# Editing a nanobody against a staphylococcal DUF1508 protein

The target was a DUF1508 domain-containing protein from Staphylococcus.

Target sequence: MYARASIEKSFYILNHGKEYKIDLINADDSKDLDYDYYAVAYRDGVNKSVGADSVREAESKANEAVDLVMDALNEK

Starting nanobody, numbered sequentially along the chain: EVQLAESGGGLVEPGGSLRLSCAASGRTFSNLDMGWGRQAPGKQRELVATILPFGLTFYVDSVKGRFTISRDNAKNTVYLQMNSLKPEDTAVYYCNAQDLTYSRGSPDSWGQGTQVTVSS

Folding the sequences together gives this model.
Amino acid sequence: MYARASIEKSFYILNHGKEYKIDLINADDSKDLDYDYYAVAYRDGVNKSVGADSVREAESKANEAVDLVMDALNEK
Amino acid sequence: EVQLAESGGGLVEPGGSLRLSCAASGRTFSNLDMGWGRQAPGKQRELVATILPFGLTFYVDSVKGRFTISRDNAKNTVYLQMNSLKPEDTAVYYCNAQDLTYSRGSPDSWGQGTQVTVSS
């Protein structure tokens, strides 16, 4: 049986003139994951996720996910 | 630590298809954000497709509609179905994994690579 999740909220963060899409994921139905929620950031085909225990906490971690995408794109 | 083994590369004509496979071991597969990157000669490696444990997928624009990433959790395997291949898709393709059990993300793990060559 495959894990199931839903998008609770989506929005954009502007950082240094670049736009990052944020999906706040409810992964509560996913048995094997350590977190019930994730903030997923992406830009230019790169995505990074940060785990959280609530949708509110996931939203507060959106900038951390953006930082991980920036690192993966080698931007400062 | 995650160990990744790619297979399925080869030589194919333009317009052709290939299916890449990547077997993962060393960590619980269902916690892994899996992906594929590629590196063409003289260029930097770029991620081209990603699939999260719960099925959300991401693609770069240059492969959308042609490439499909999928996973089989029972086999600890991620696939990249590559259709309508073009000479510009020629590259070494690398499997990628990130462990979602870390609250701040984990370091990327990369495989050894499999060569894909699209030439007439």

All structures and changes in binding were predicted, not measured.

## T50→N

T50→N likely disfavored complex formation. In the starting design, which remained the baseline, this CDR2 threonine hydrogen-bonded to target N47 and rested against it. Asparagine can also form hydrogen bonds, but the variant could not be placed reliably on the target, leaving the cause uncertain.

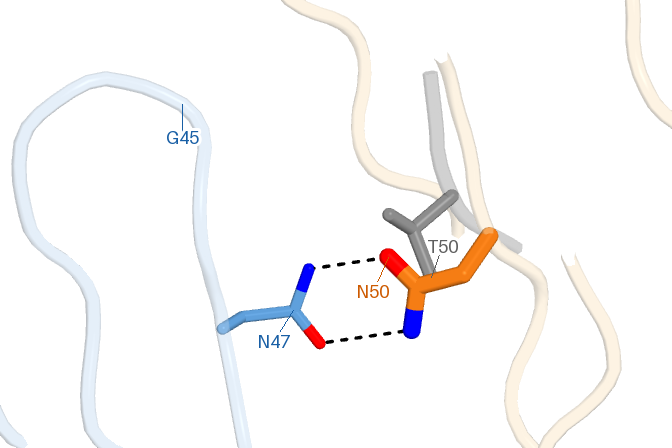
T50→N near target G45 and N47, with the old side chain gray, the new one orange and target residues blue. Here and below, any dashes link polar atoms that lie close in one sampled model; only those that persist from model to model count as bonds in the text.

## T50→N, L52→Y and Y102→F

With T50→N, L52→Y and Y102→F, the binder was predicted to bind more weakly than the baseline. L52 in CDR2 had touched target V40, while Y102 in CDR3 had grazed target Y35. Again no dependable binding arrangement emerged, so the added edits did not rescue T50→N.

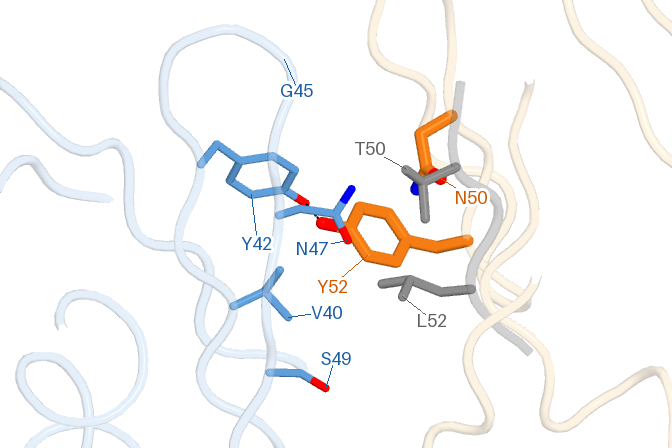
L52→Y and T50→N near target V40, Y42 and N47.

## D99→R

Against the baseline, D99→R won on predicted affinity by a wide margin and was carried forward. The CDR3 aspartate had made no steady contact, and arginine only brushed target D34, though replacing a negative charge near that acidic loop may have helped. The binder also shifted, bringing its F54 and L56 onto target V40 and its T101 onto target Y38, while giving up contacts with target A27, D32 and L33.

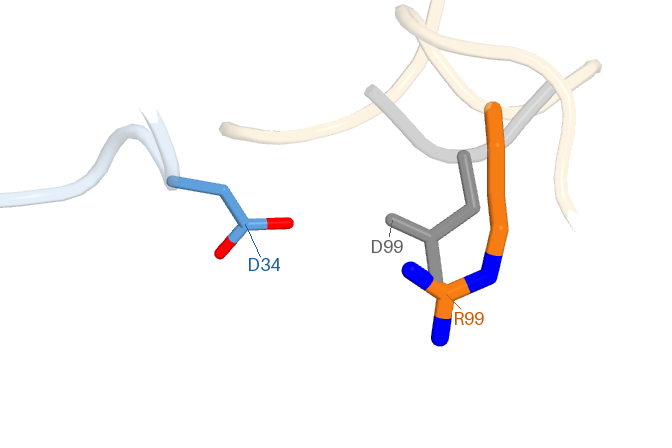
D99→R beside target D34.

## L56→M, Q98→A and T101→G

Together, L56→M, Q98→A and T101→G likely favored complex formation, and all three entered the baseline. In CDR2, M56 kept the contact with target D23 and traded V40 for I25. In CDR3, A98 gave up a hydrogen bond to target K48.

Binder T101 had leaned on target Y35, Y38 and V50, whereas glycine hydrogen-bonded through its backbone to target S49 and G51. Losing the side chain may have let the loop approach that strand, although no edit can be credited alone.

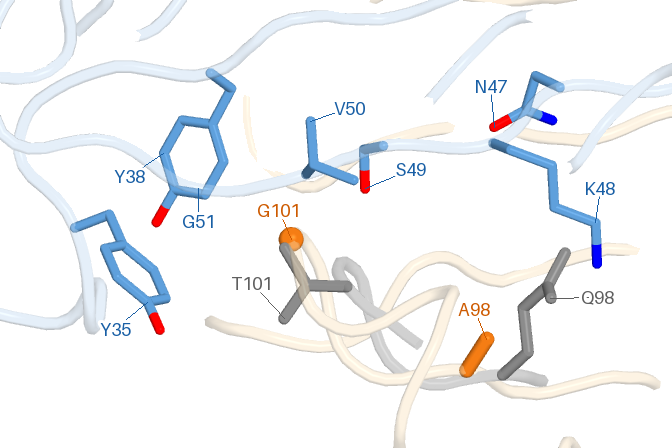
T101→G and Q98→A near target Y35, Y38 and the N47–G51 strand.

## G101→S

The G101→S binder was predicted to bind more weakly than the baseline. Serine touched target Y35 and bonded to the backbone of target G51, but glycine's backbone bonds disappeared. Binder Y102 moved from target D34 and Y35 to S49 and L68, suggesting that even a small side chain rearranged the loop.

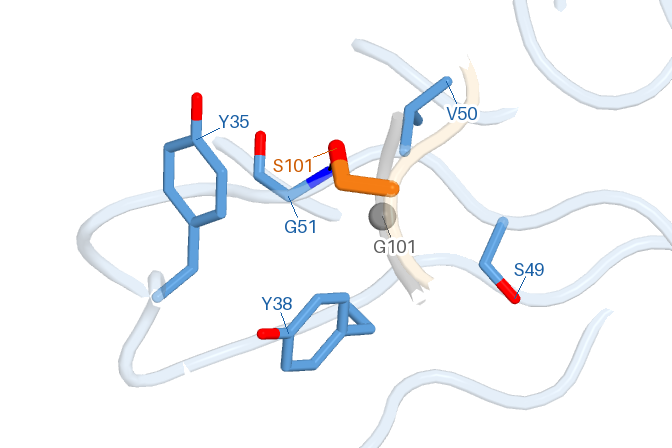
G101→S near target Y35, S49 and G51.

## D33→N, F54→Y and S103→I

Against the baseline, the D33→N, F54→Y and S103→I variant lost heavily on predicted affinity and had no reliable placement. D33 in CDR1 had made only glancing contacts. Binder F54 had nestled among target A3, A5 and I25, a nonpolar patch that may not suit a hydroxyl. Binder S103 had bonded to target S49, where branched isoleucine might fit poorly.

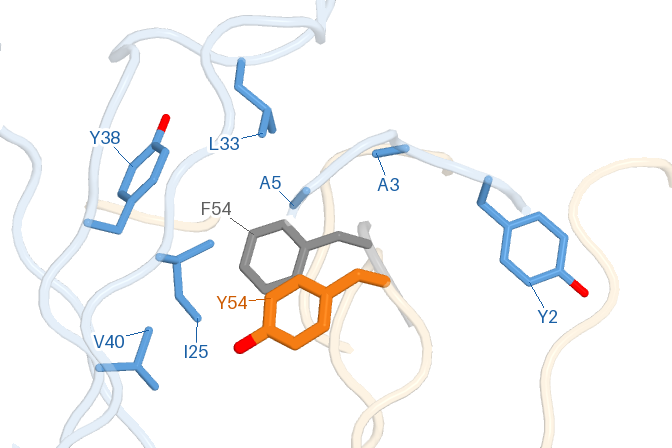
F54→Y near target A3, A5 and I25.

## S103→Q

S103→Q likely left complex formation about the same and was not kept. Glutamine exchanged serine's contacts with target K48 and S49 for a hydrogen bond to target D34. Binder Y102 took over the backbone pairing with S49, perhaps offsetting the loss.

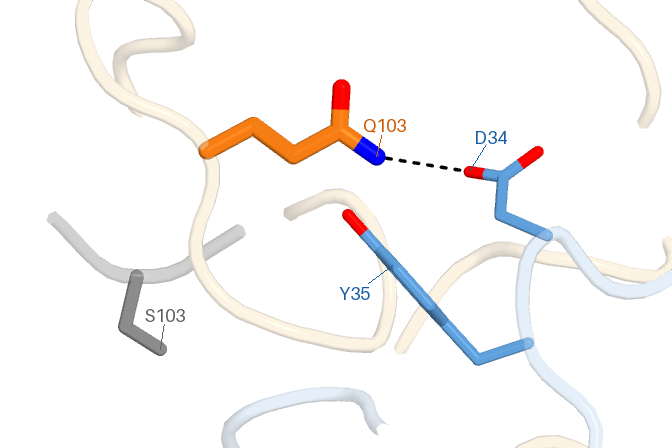
S103→Q near target D34 and Y35, with the old binder overlaid on the new pose.

## L52→Y, F58→K and G101→T

With L52→Y, F58→K and G101→T, predicted binding was far weaker than the baseline's. Binder Y52 added a hydrogen bond to target N47, and K58 in CDR2 formed a salt bridge with target D23. However, the phenylalanine's packing against target V40, Y42 and N47 vanished, as did glycine's backbone bonds, and the binder shifted. The new polar contacts apparently could not compensate.

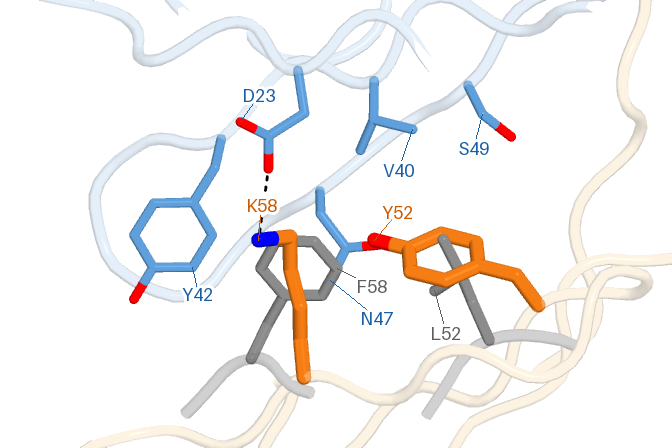
F58→K and L52→Y near target D23, V40, Y42 and N47.

## N31→K and F58→V

The N31→K and F58→V variant lost to the baseline on predicted affinity. In CDR1, lysine turned a glancing contact into a salt bridge with target D34. Binder V58 touched target Y42 and G45 but missed V40 and N47, and neighboring binder Y59 lost its backbone bond to Y42. Valine may have been too small to replace the ring.

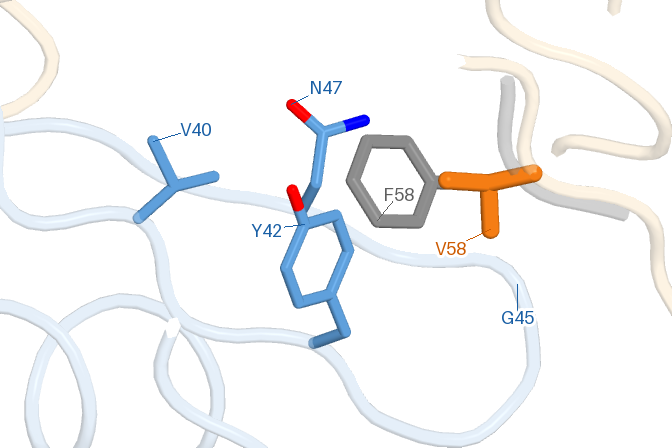
F58→V near target V40, Y42, G45 and N47.

## M56→A, G101→S and S103→G

M56→A, G101→S and S103→G likely disfavored complex formation strongly. The edits shortened a side chain that had covered target D23 and I25 and altered both residues bonded to the target's S49–G51 stretch. Without a trustworthy model of the complex, the new contacts remained unknown.

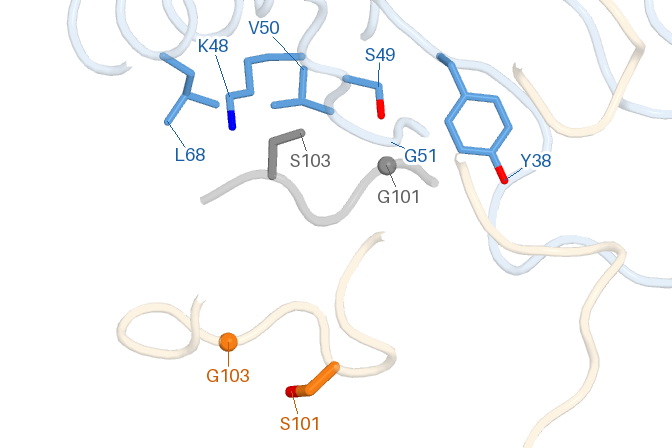
G101→S and S103→G near target K48, S49 and G51, with the variant overlaid on the earlier design's pose.

## Y102→P, S103→N and R104→G

The binder carrying Y102→P, S103→N and R104→G was expected to bind far more weakly than the baseline. These CDR3 positions had engaged target D34, Y35, K48, S49 and L68. Afterward, proline only skimmed the surface and the other two made no lasting contact. Proline restricts the backbone and glycine loosens it, so the loop's shape may have suffered too.

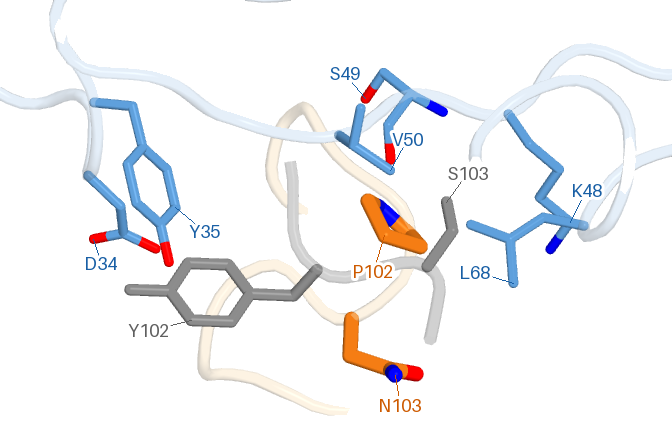
Y102→P and S103→N near target D34, Y35, K48 and S49.

## T50→D and M56→Y

Against the baseline, T50→D with M56→Y lost by a wide margin on predicted affinity. Binder D50 still bonded to target N47, while binder Y56 kept target I25 and swapped D23 for I7. Elsewhere, backbone bonds to target Y42 and S49 broke. The added charge or the bulkier ring may have disturbed the fit.

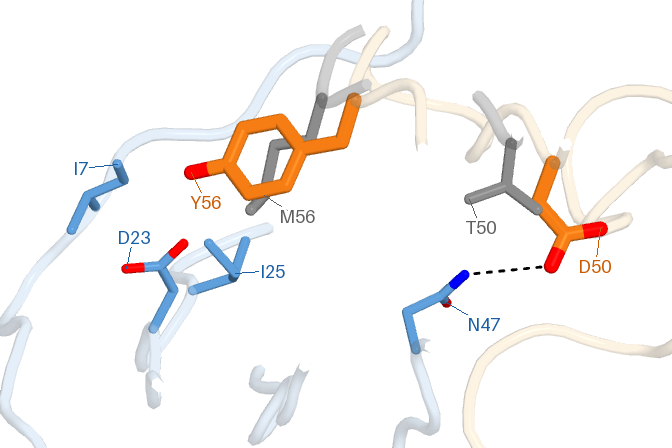
M56→Y and T50→D near target I7, D23, I25 and N47.

## S30→R, G55→Y and F58→Y

S30→R, G55→Y and F58→Y likely disfavored complex formation. R30 in CDR1 gained a salt bridge to target D32, and binder Y58 kept the ring's packing while bonding to target D23. Y55 in CDR2 hardly engaged, and nearby binder I51, L52 and P53 lost contacts with target Y2, V40 and A3, respectively. Replacing glycine may have distorted that loop.

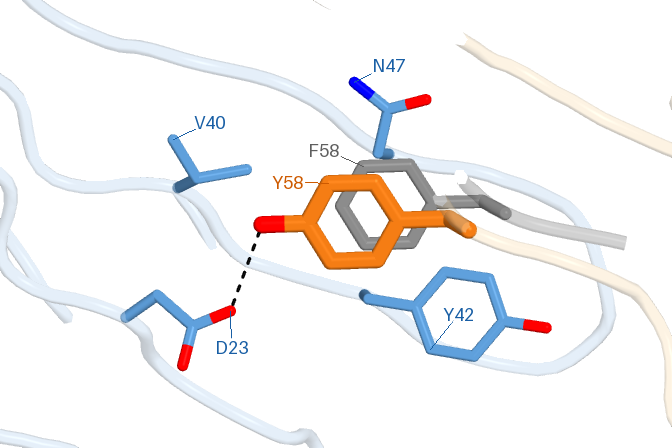
F58→Y near target D23, V40, Y42 and N47.

## G101→S and S103→G

With G101→S and S103→G, modelled binding was far weaker than the baseline's. Binder S101 again touched target Y35, while binder G103 let go of target K48 and S49. The setback exceeded that of G101→S alone. Since glutamine had been tolerated at 103, the extra cost may reflect glycine's flexibility and lack of a replacement contact.

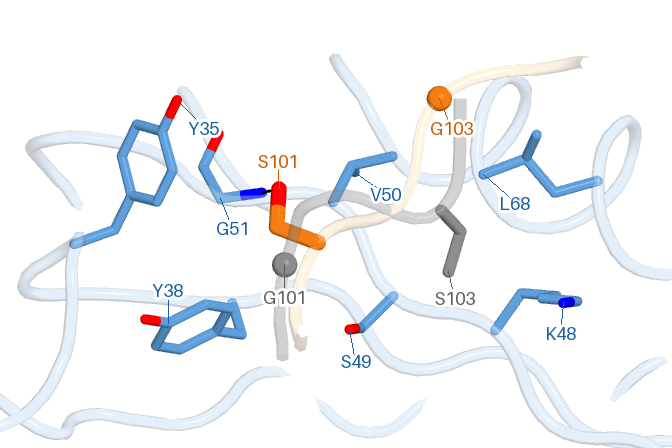
G101→S and S103→G near target Y35, K48, S49 and G51.

## F58→R and R104→M

The F58→R and R104→M variant fell far behind the baseline on predicted affinity. Binder R58 formed a salt bridge with target D23, but lost target V40 and sat close to the like charge of target K21. In CDR3, methionine scarcely reached target L68, where arginine had rested. Either edit could have contributed.

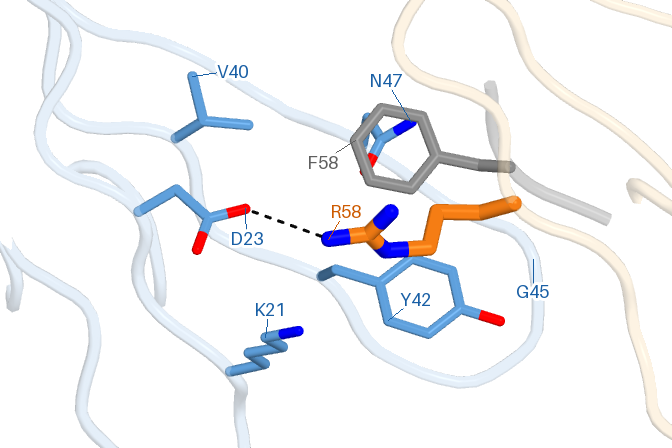
F58→R near target K21, D23, V40 and Y42.

## G101→A

G101→A likely disfavored complex formation. Alanine settled against target Y35 and Y38, but the backbone bonds to target S49 and G51 were lost. A single methyl group seemed enough to change how CDR3 met the strand.

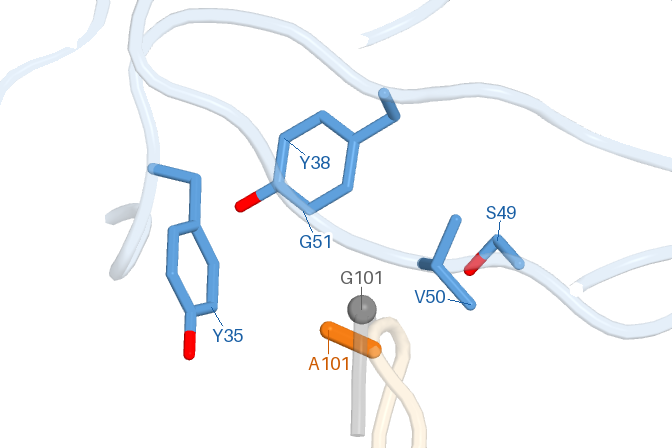
G101→A near target Y35, Y38, S49 and G51.

## G101→D

The G101→D binder was predicted to bind more weakly than the baseline. Aspartate touched target Y35 without glycine's backbone bonds, and binder Y102 again left target D34 and Y35. The resemblance to serine and alanine suggested that having a side chain mattered more than its charge.

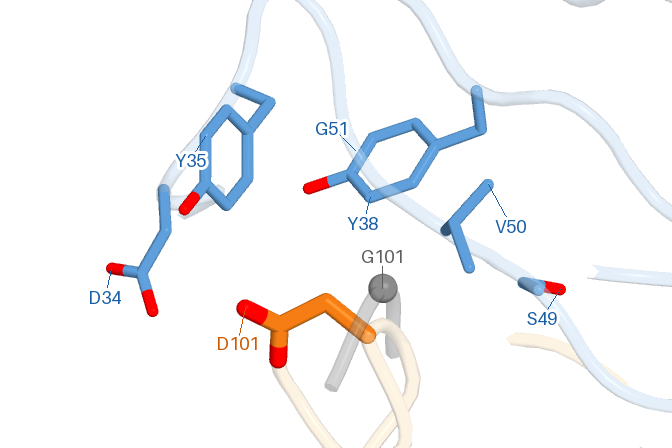
G101→D near target D34, Y35, S49 and G51.

## D33→E and Y59→F

Against the baseline, the D33→E and Y59→F variant won on predicted affinity, and both edits were kept. In CDR1, aspartate had only just reached target N47 and S49, whereas glutamate, one carbon longer, hydrogen-bonded to both. F59 in CDR2 retained the backbone bond to target Y42. Binder R104 gained packing against target E64, though framework D61 approached the like charge of target D44. Glutamate's reach is a plausible explanation, but neither edit was tried alone.

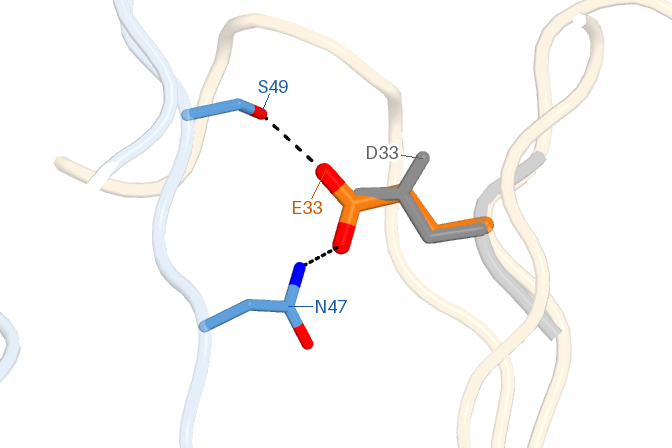
D33→E beside target N47 and S49.

## The final design and what the target wants

That variant was the best overall, with far stronger predicted binding than the start and a confidently modelled interface. It carried D33→E, L56→M, Y59→F, Q98→A, D99→R and T101→G.

Final sequence: EVQLAESGGGLVEPGGSLRLSCAASGRTFSNLEMGWGRQAPGKQRELVATILPFGMTFFVDSVKGRFTISRDNAKNTVYLQMNSLKPEDTAVYYCNAARLGYSRGSPDSWGQGTQVTVSS

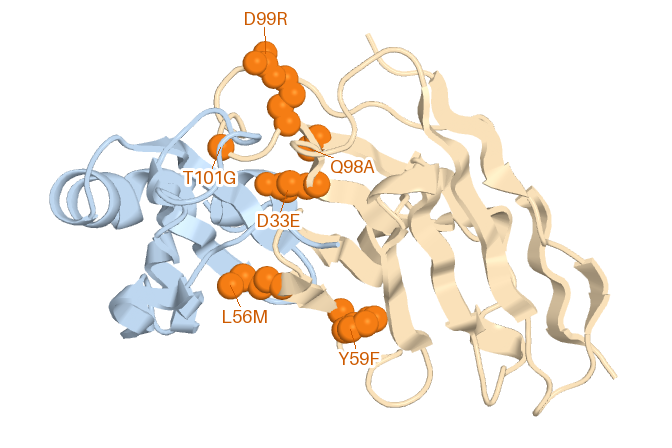
The final complex, with the target pale blue, the binder pale orange and side chains that differ from the start as orange spheres.

The predictions favored a CDR3 that paired its backbone with the target's S49–G51 strand, using glycine at 101 and serine at 103, where glutamine was also tolerated. They also favored arginine over aspartate at binder position 99, near target D34.

The best design met target N47 and S49 with hydrogen-bonding side chains, E33 reaching both and T50 reaching N47. Its CDR2 supplied nonpolar packing, with F54 on target A3, A5 and I25, M56 on target I7, and F58 on target V40, Y42 and N47.

The predictions argued against serine, alanine or aspartate at binder position 101 and asparagine at 50. Combined edits also cautioned against removing the ring at 58, putting glycine at 103 or rewriting 102–104 at once. New salt bridges did not rescue variants that sacrificed this packing or backbone pairing.